# Mutating a minibinder against an Arachidicoccus transposase

The target is a transposase from Arachidicoccus, or possibly one domain of it: MYVELLLKEQEQKFQSQFKTLPNDRLVECFNKQVRCLSGNTIRRVYLSALKNEFLNRDFDCSIVLNKYGLRVQQKVRLENNRLVYAN

The starting minibinder is: MREIAEERFRRLADMMMLVFQFYMFLQDDDDDDEDEEALRIIQRILDILDRMLREIKKYLREQQ

Folding the sequences together gives this model.
Amino acid sequence: MYVELLLKEQEQKFQSQFKTLPNDRLVECFNKQVRCLSGNTIRRVYLSALKNEFLNRDFDCSIVLNKYGLRVQQKVRLENNRLVYAN
Amino acid sequence: MREIAEERFRRLADMMMLVFQFYMFLQDDDDDDEDEEALRIIQRILDILDRMLREIKKYLREQQ
């Protein structure tokens, strides 16, 4: 369906941008989502792309994952190759 | 009719993308709270655009 293809193209665009970032920059993108925005269609696409890139990286992101996707409730930092809650 | 609704969906999605990226830019540029009111206004704009987008998506789904 055209709608799903368009949204998938947008997701791939976001993920390509994330793919170029070092780990610390990628974590910053996650932390910016903690204070902002209620759900909307584009934000869900953005967060899906962010989740996909976290899963492609070599660090443990399990603390921010649940069955629905990313848990965007608290800021994190990368410590000993693992995401941990910050501050 | 379907082609018109698909074009409207694309245009709204592009607009939401620009507004969303602007929201992200304001957060990235300055992490203090001086722009808090502006961010709330932009969030309301995104909510309105998202409702319109979801209505078109529903229409397109029902036309199959």

The binder has two helices joined by an acidic loop. On helix 1, F9 meets target V3, while M16, M17, F20 and M24 cover a largely hydrophobic patch around target F14, I42 and Y46. The binder loop reaches target K32, and helix 2 runs along target L37, S38, N40 and T41 toward target V3.

Every structure and outcome here is computed, with no affinity measurement behind it. Each step mutates the parent sequence, meaning the best design so far. Residues belong to the binder unless marked as the target's.

## Q43E

Q43, on helix 2, rests against target L37 and hydrogen-bonds to target S38. With Q43E, does the binder become less sticky?

No, it is predicted to become stickier, and Q43E is kept. E43 forms a salt bridge with target R35, which Y23 and L39 now contact too. A negative charge probably suits this basic stretch of the target.

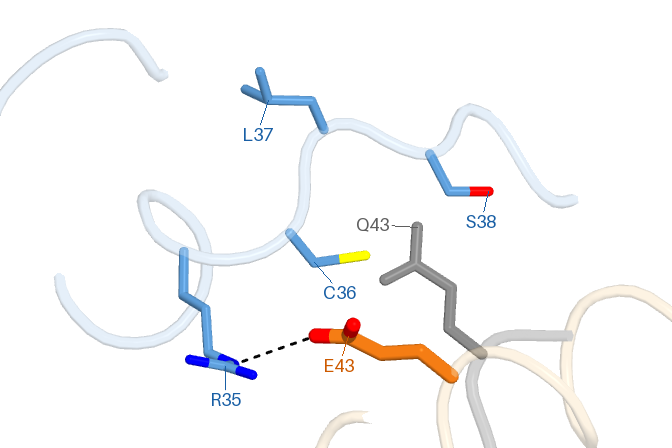
Q43E beside target R35, C36, L37 and S38, with the old side chain gray, the new one orange and target residues blue. The close-ups each come from a single predicted structure, whose polar contacts are dashed; the text follows the consensus of the predictions, so the two can differ.

## E6V+L39M+L46F

E6, on helix 1, lies against target Y2. On helix 2, L39 meets target R35 and L46 grazes target N40. Should we expect E6V+L39M+L46F to boost binding?

No, expect a steep decline, so the parent sequence stays. The binder can no longer be placed reliably on the target, leaving no contacts to show which mutation is responsible.

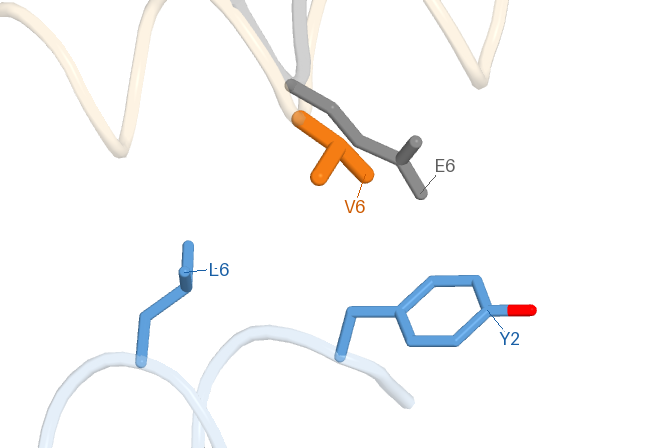
E6V with target Y2 and L6.

## E43D

E43 makes the salt bridge from helix 2 to target R35. Is the E43D variant going to bind worse?

Yes, it is predicted to, and glutamate stays. D43 touches target L37 but loses the bridge, and Y23 and L39 also let go of target R35. Aspartate has the same charge on a side chain one carbon shorter, so reach seems to matter.

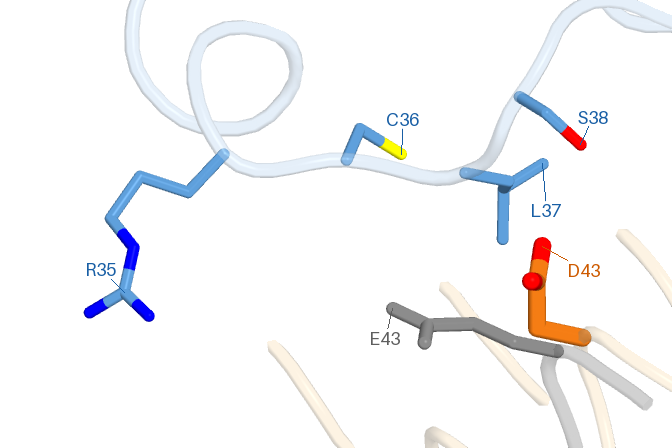
E43D with target R35, C36, L37 and S38.

## K57W

K57, late in helix 2, leans on target V3. Consider K57W: does it raise, lower or preserve binding?

It raises predicted binding and joins the parent sequence. W57 covers both target V3 and L7, a nonpolar surface that plausibly suits a broad ring better than a charged chain. The gain comes even though E43 loses its bridge to target R35.

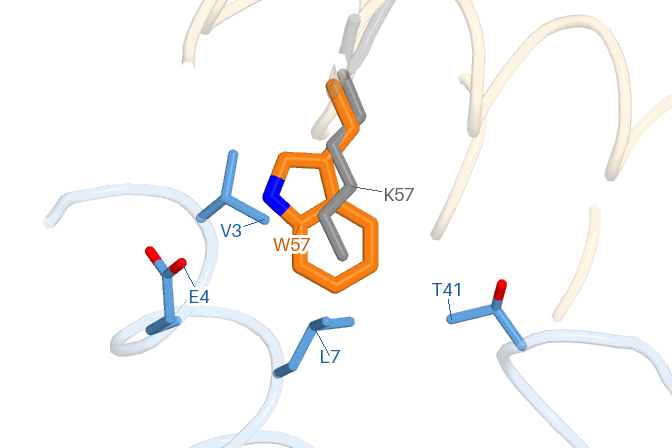
K57W with target V3, E4, L7 and T41.

## F9V+Q27E+W57H

F9, on helix 1, touches target V3 and L6, loop residue Q27 hydrogen-bonds to the backbone of target K32, and W57 covers target V3 and L7. Is F9V+Q27E+W57H affinity-enhancing, affinity-reducing or neutral?

It is computed to be strongly affinity-reducing and is dropped. V9 retains only target L6, E27 loses the hydrogen bond, and H57 gives up target L7 while bonding to target E4. Shrinking two aromatic groups on the same target helix may be costly, though the three effects cannot be separated.

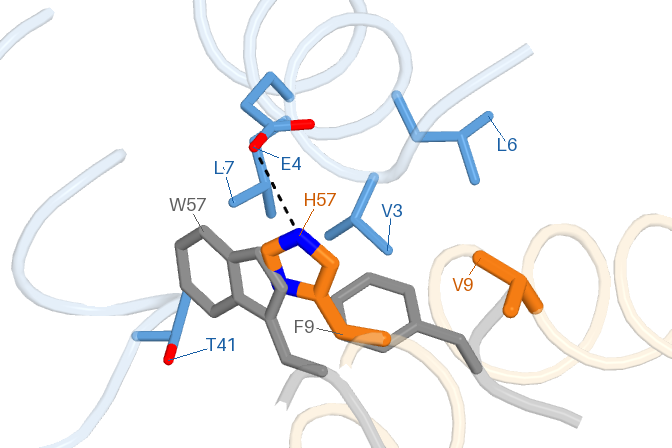
W57H and F9V with target V3, E4, L6, L7 and T41.

## F9L+M24Q+L46V

On helix 1, F9 meets target V3 and L6, and M24 meets target K32 and Y46. L46, on helix 2, skims target S38 and N40. Would F9L+M24Q+L46V be a step backward?

Yes, modelled binding worsens greatly, and the parent sequence stands. The contacts hardly explain it: L9 touches target Y2, V3 and L6, while Q24 keeps both neighbors and adds a hydrogen bond to target Y46. Partly burying a polar amide is one possible cost.

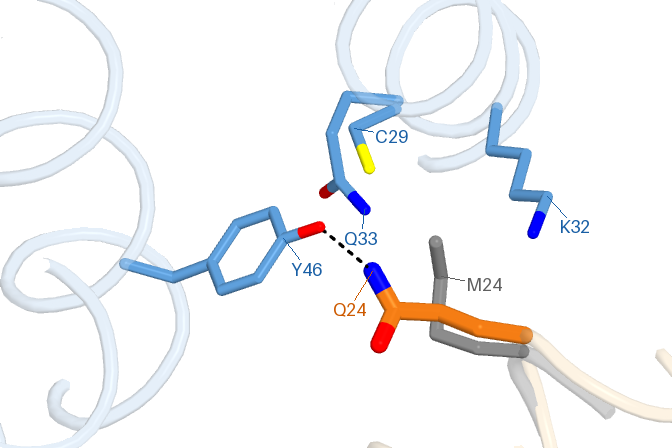
M24Q with target C29, K32, Q33 and Y46.

## F9S

The ring of F9 sits against target V3 and L6. With F9S alone, does the binder become less sticky?

Yes, the prediction is less sticky, so F9 stays. The small, polar serine only brushes target Y2 and L6, which suggests that hydrophobic bulk is useful here. The decline is milder than for either triple mutant that alters F9, hinting that their other mutations also matter.

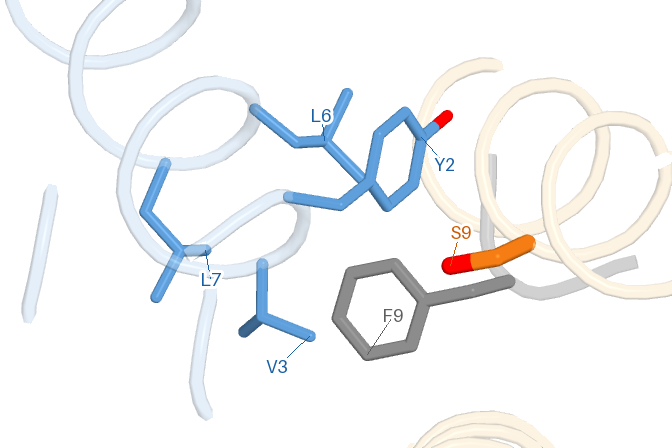
F9S with target Y2, V3, L6 and L7.

## M1Q+M17L+W57K

M1, at the chain's tip, has no lasting target contact. M17, on helix 1, meets target Q10 and F14, and W57 covers target V3 and L7. Should we expect a boost from M1Q+M17L+W57K?

No, expect about the same binding, and the parent sequence is unchanged. Q1 stays free, L17 keeps methionine's partners, and K57 loses target L7. Since tryptophan beats lysine as a single mutation, the other changes may compensate, but the contacts do not clearly show how.

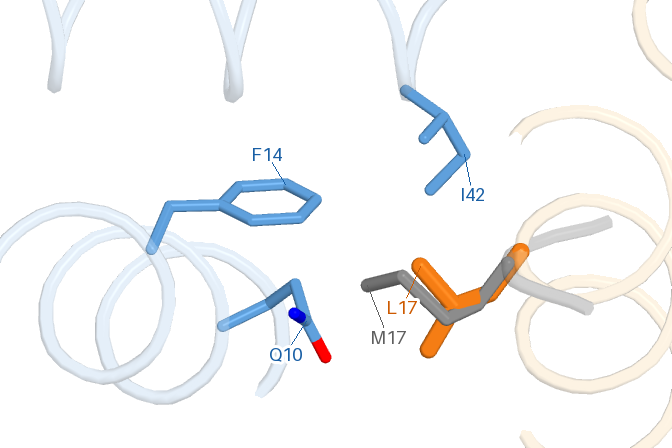
M17L with target Q10, F14 and I42.

## D50T

D50, on helix 2, nestles against target N40 and hydrogen-bonds to both the backbone and side chain of target T41. Is D50T going to bind worse?

Yes, far worse by prediction, and it is discarded. No dependable bound arrangement emerges. Target T41 begins a helix, where exposed backbone NH groups welcome a carboxylate, and neutral, branched threonine probably cannot fill that role.

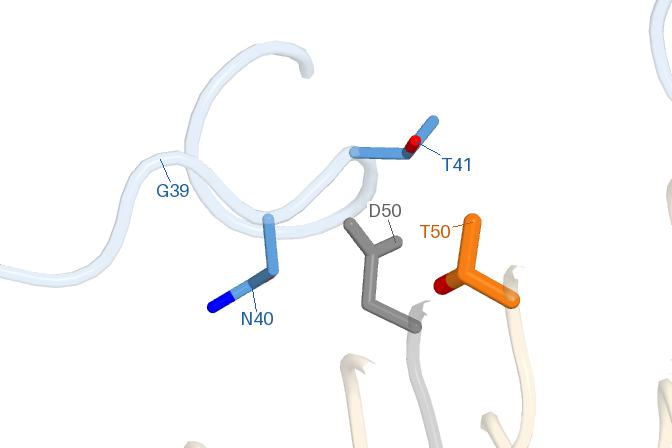
D50T with target G39, N40 and T41.

## F20D

F20, on helix 1, presses against target I42, R43 and Y46. Does F20D raise, lower or preserve binding?

It lowers predicted binding sharply, leaving no convincing model of the complex, so F20 remains. Despite the nearby positive charge of target R43, aspartate likely fails because it removes the ring's packing and puts a charge against a mostly nonpolar patch.

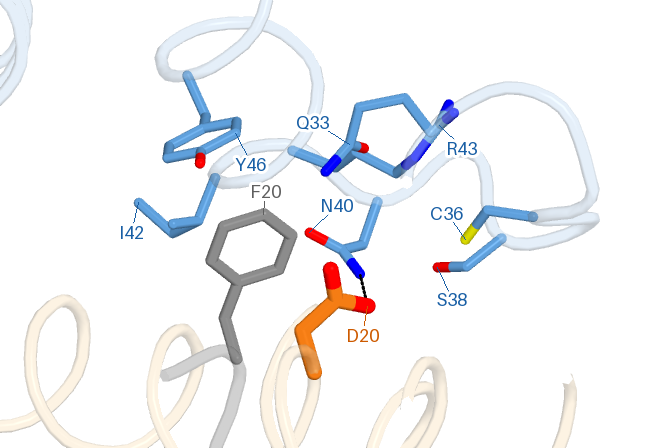
F20D with target Q33, I42, R43, Y46 and their neighbors.

## E36Q

E36, early in helix 2, forms a salt bridge with target R35. Does E36Q count as affinity-enhancing, affinity-reducing or neutral?

It is predicted to be affinity-reducing and is not kept. Q36 finds no stable partner on the target. Glutamine is nearly the size of glutamate, so the missing charge is the likely cause.

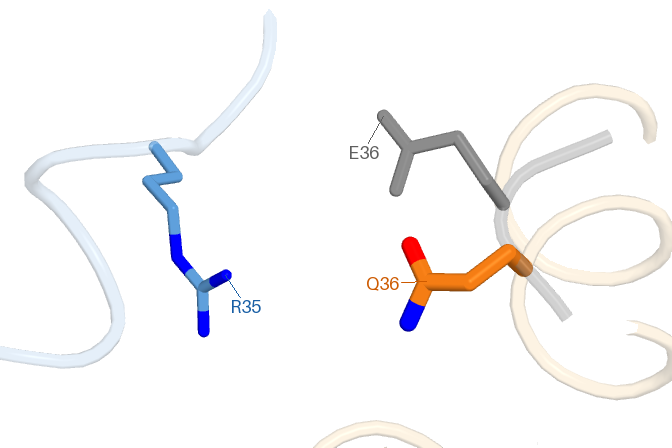
E36Q with target R35.

## R10E+D31G+D33Y

R10, on helix 1, rests on target L6, while loop residues D31 and D33 have no persistent target contact. Would R10E+D31G+D33Y set the binder back?

No, it is a predicted step forward, and all three enter the parent sequence. E10 keeps target L6 and hydrogen-bonds to target Y2. G31 lightly touches target N31, K32, R35 and K75, and Y33 grazes target R35. M24 gains a backbone hydrogen bond to target K32, which loses its salt bridge with D28. A more flexible, less acidic loop may settle better, though this step isolates no single mutation.

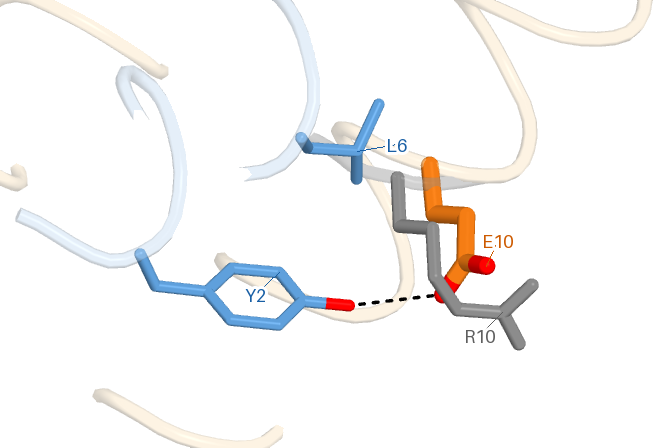
R10E with target Y2 and L6.

## D32L

In the binder loop, D32 forms salt bridges with target R35 and K75. Does D32L make the binder less sticky?

Yes, much less sticky in the model, so D32 stays. L32 holds on to nothing on the target, and the backbone bond from M24 to target K32 disappears. This aspartate appears to fasten the loop to the target's basic side chains.

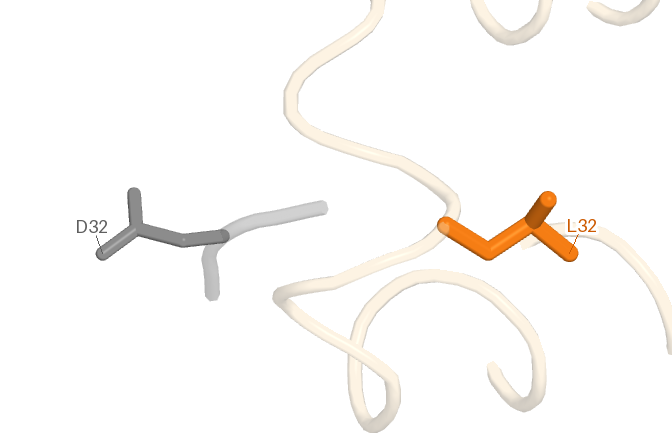
D32L, with the old binder laid onto the new pose and no target residue near enough to draw.

## L53T

L53, on helix 2, lies against target T41. Is L53T likely to boost binding?

No, expect a large decline, and leucine is retained. T53 loses that contact, and helix 1 loses packing against target L6, L7 and N40. The longer, nonpolar leucine may help seat both helices.

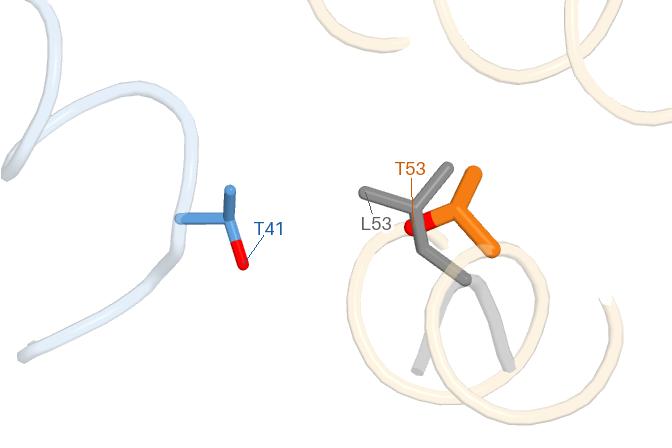
L53T with target T41.

## E10R

E10 hydrogen-bonds to target Y2 and touches target L6. Is E10R, which restores the starting residue, going to bind worse?

No, it is predicted to bind about equally, and the parent sequence keeps E10. R10 still touches target L6 but lacks the hydrogen bond. That bond therefore seems dispensable, and the gain from R10E+D31G+D33Y probably comes from one or both loop mutations.

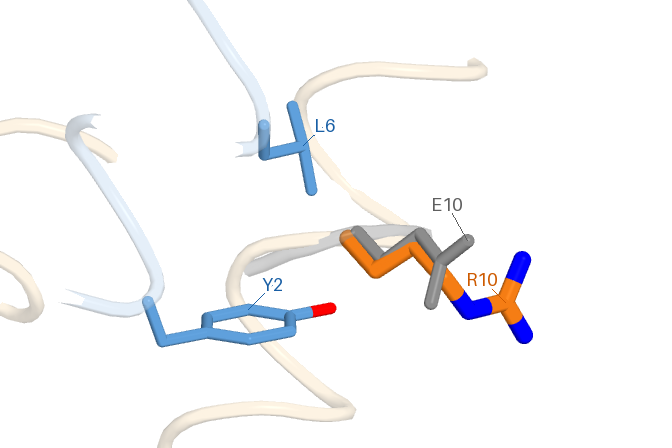
E10R with target Y2 and L6.

## E10D+D28Y+L60M

E10 contacts target Y2 and L6, loop residue D28 brushes target K32, and L60, near the end of helix 2, just reaches target V3. Consider E10D+D28Y+L60M: is binding raised, lowered or preserved?

Computed binding is greatly lowered, and the variant is set aside. D10 still bonds to target Y2 but leaves target L6, Y28 only skims target K32, and M60 meets target Y2. F9 loses target L7, and F20 loses target Q33 and R43. Helix 1 may have shifted, although no one mutation can be blamed.

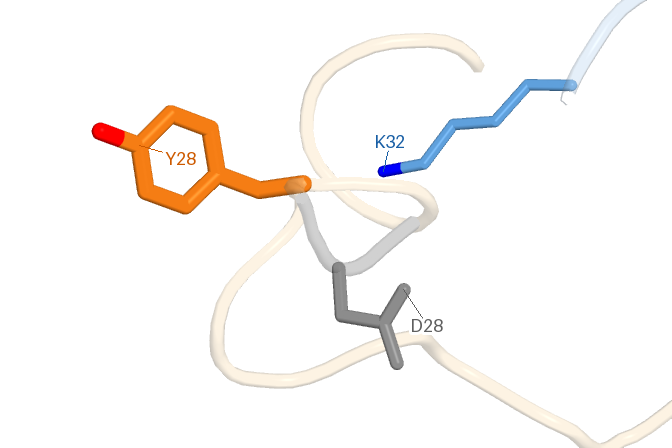
D28Y with target K32, the old binder laid onto the new pose.

## R54K

R54, on helix 2, sits near another positive charge, target R44. How should R54K be classed: affinity-enhancing, affinity-reducing or neutral?

The prediction is affinity-reducing, so R54 stays. K54 makes only glancing contact with target G39 and T41. Moving away from a like charge ought to help, so the contacts leave this result unexplained.

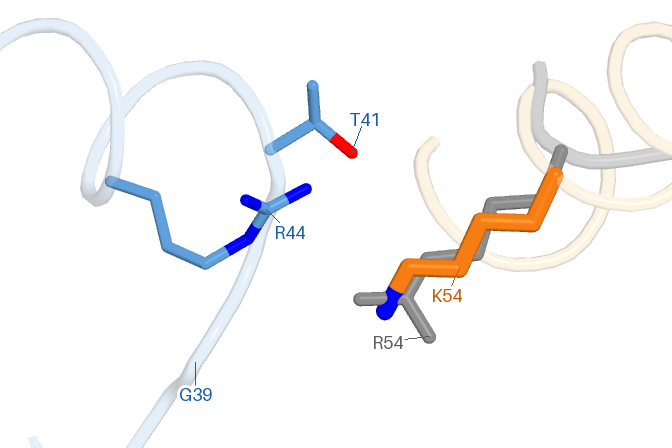
R54K with target G39, T41 and R44.

## A13V

A13, in the middle of helix 1, scarcely reaches target I42. Would A13V be a step backward?

No, predicted binding improves, and A13V is carried forward. V13 fits against target L6, while E36 gains packing against target R35 and L60 against target V3. Valine's extra nonpolar bulk probably fills space that alanine leaves open.

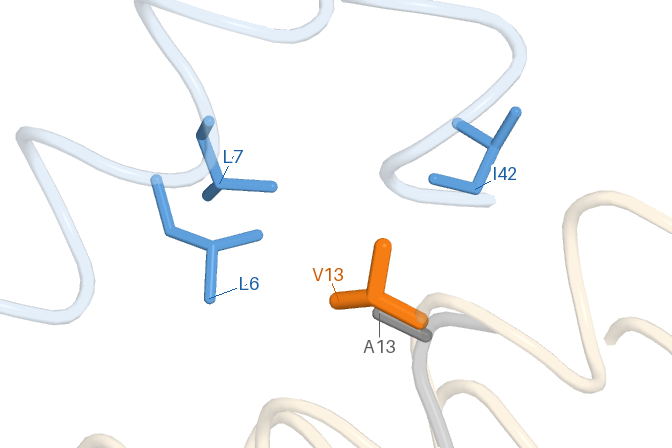
A13V with target L6, L7 and I42.

## F20Y

F20 now sits among target Q33, I42, R43 and Y46. With F20Y, does the binder become less sticky?

Yes, it is modelled as less sticky, and phenylalanine stays. Y20 hydrogen-bonds to target Q33 and keeps its other partners, but M17 loses target I42 and M24 loses packing against target K32. Accommodating the hydroxyl may cost more than its bond returns.

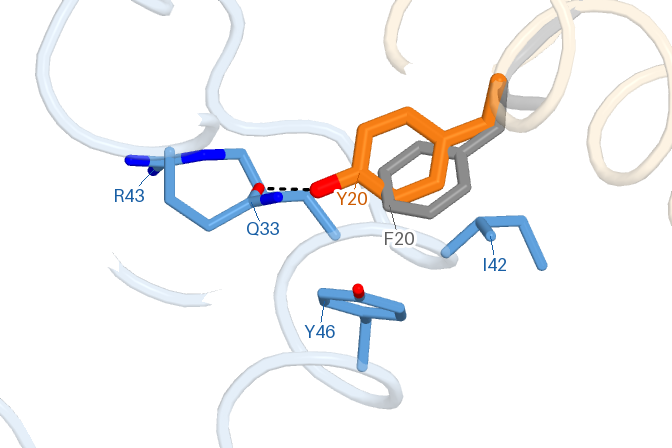
F20Y with target Q33, I42, R43 and Y46.

## R10E+A13V+D31G+D33Y+Q43E+K57W

The best design carries these six mutations and is predicted to bind far better than the start, with a confidently modelled interface. Its sequence is: MREIAEERFERLVDMMMLVFQFYMFLQDDDGDYEDEEALRIIERILDILDRMLREIWKYLREQQ

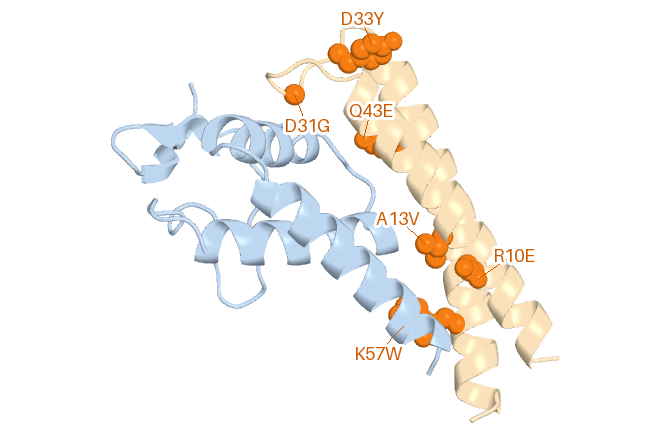
The whole final complex, with the target pale blue, the binder pale orange and side chains that differ from the start as orange spheres.

So what does this target want from a binder?

The predictions favor nonpolar side chains against the target's helices. Phenylalanine at 20 suits target I42 and Y46, with M16, M17 and M24 around it. F9, valine at 13 and tryptophan at 57 cover target V3, L6 and L7, and leucine at 53 rests on target T41.

They also favor precisely placed acids: D50 at target T41, D32 at target R35 and K75, and E36 at target R35. Glutamate is preferred to glutamine or aspartate at 43, although in the final design it bonds to the backbone of target L37 instead of bridging to target R35. Position 10 accepts glutamate or arginine, and the loop can spare its aspartates at 31 and 33.

The predictions argue against small polar residues at 9, 20 or 53, against removing the charge at 32, 36 or 50, and even against the conservative swaps F20Y and R54K.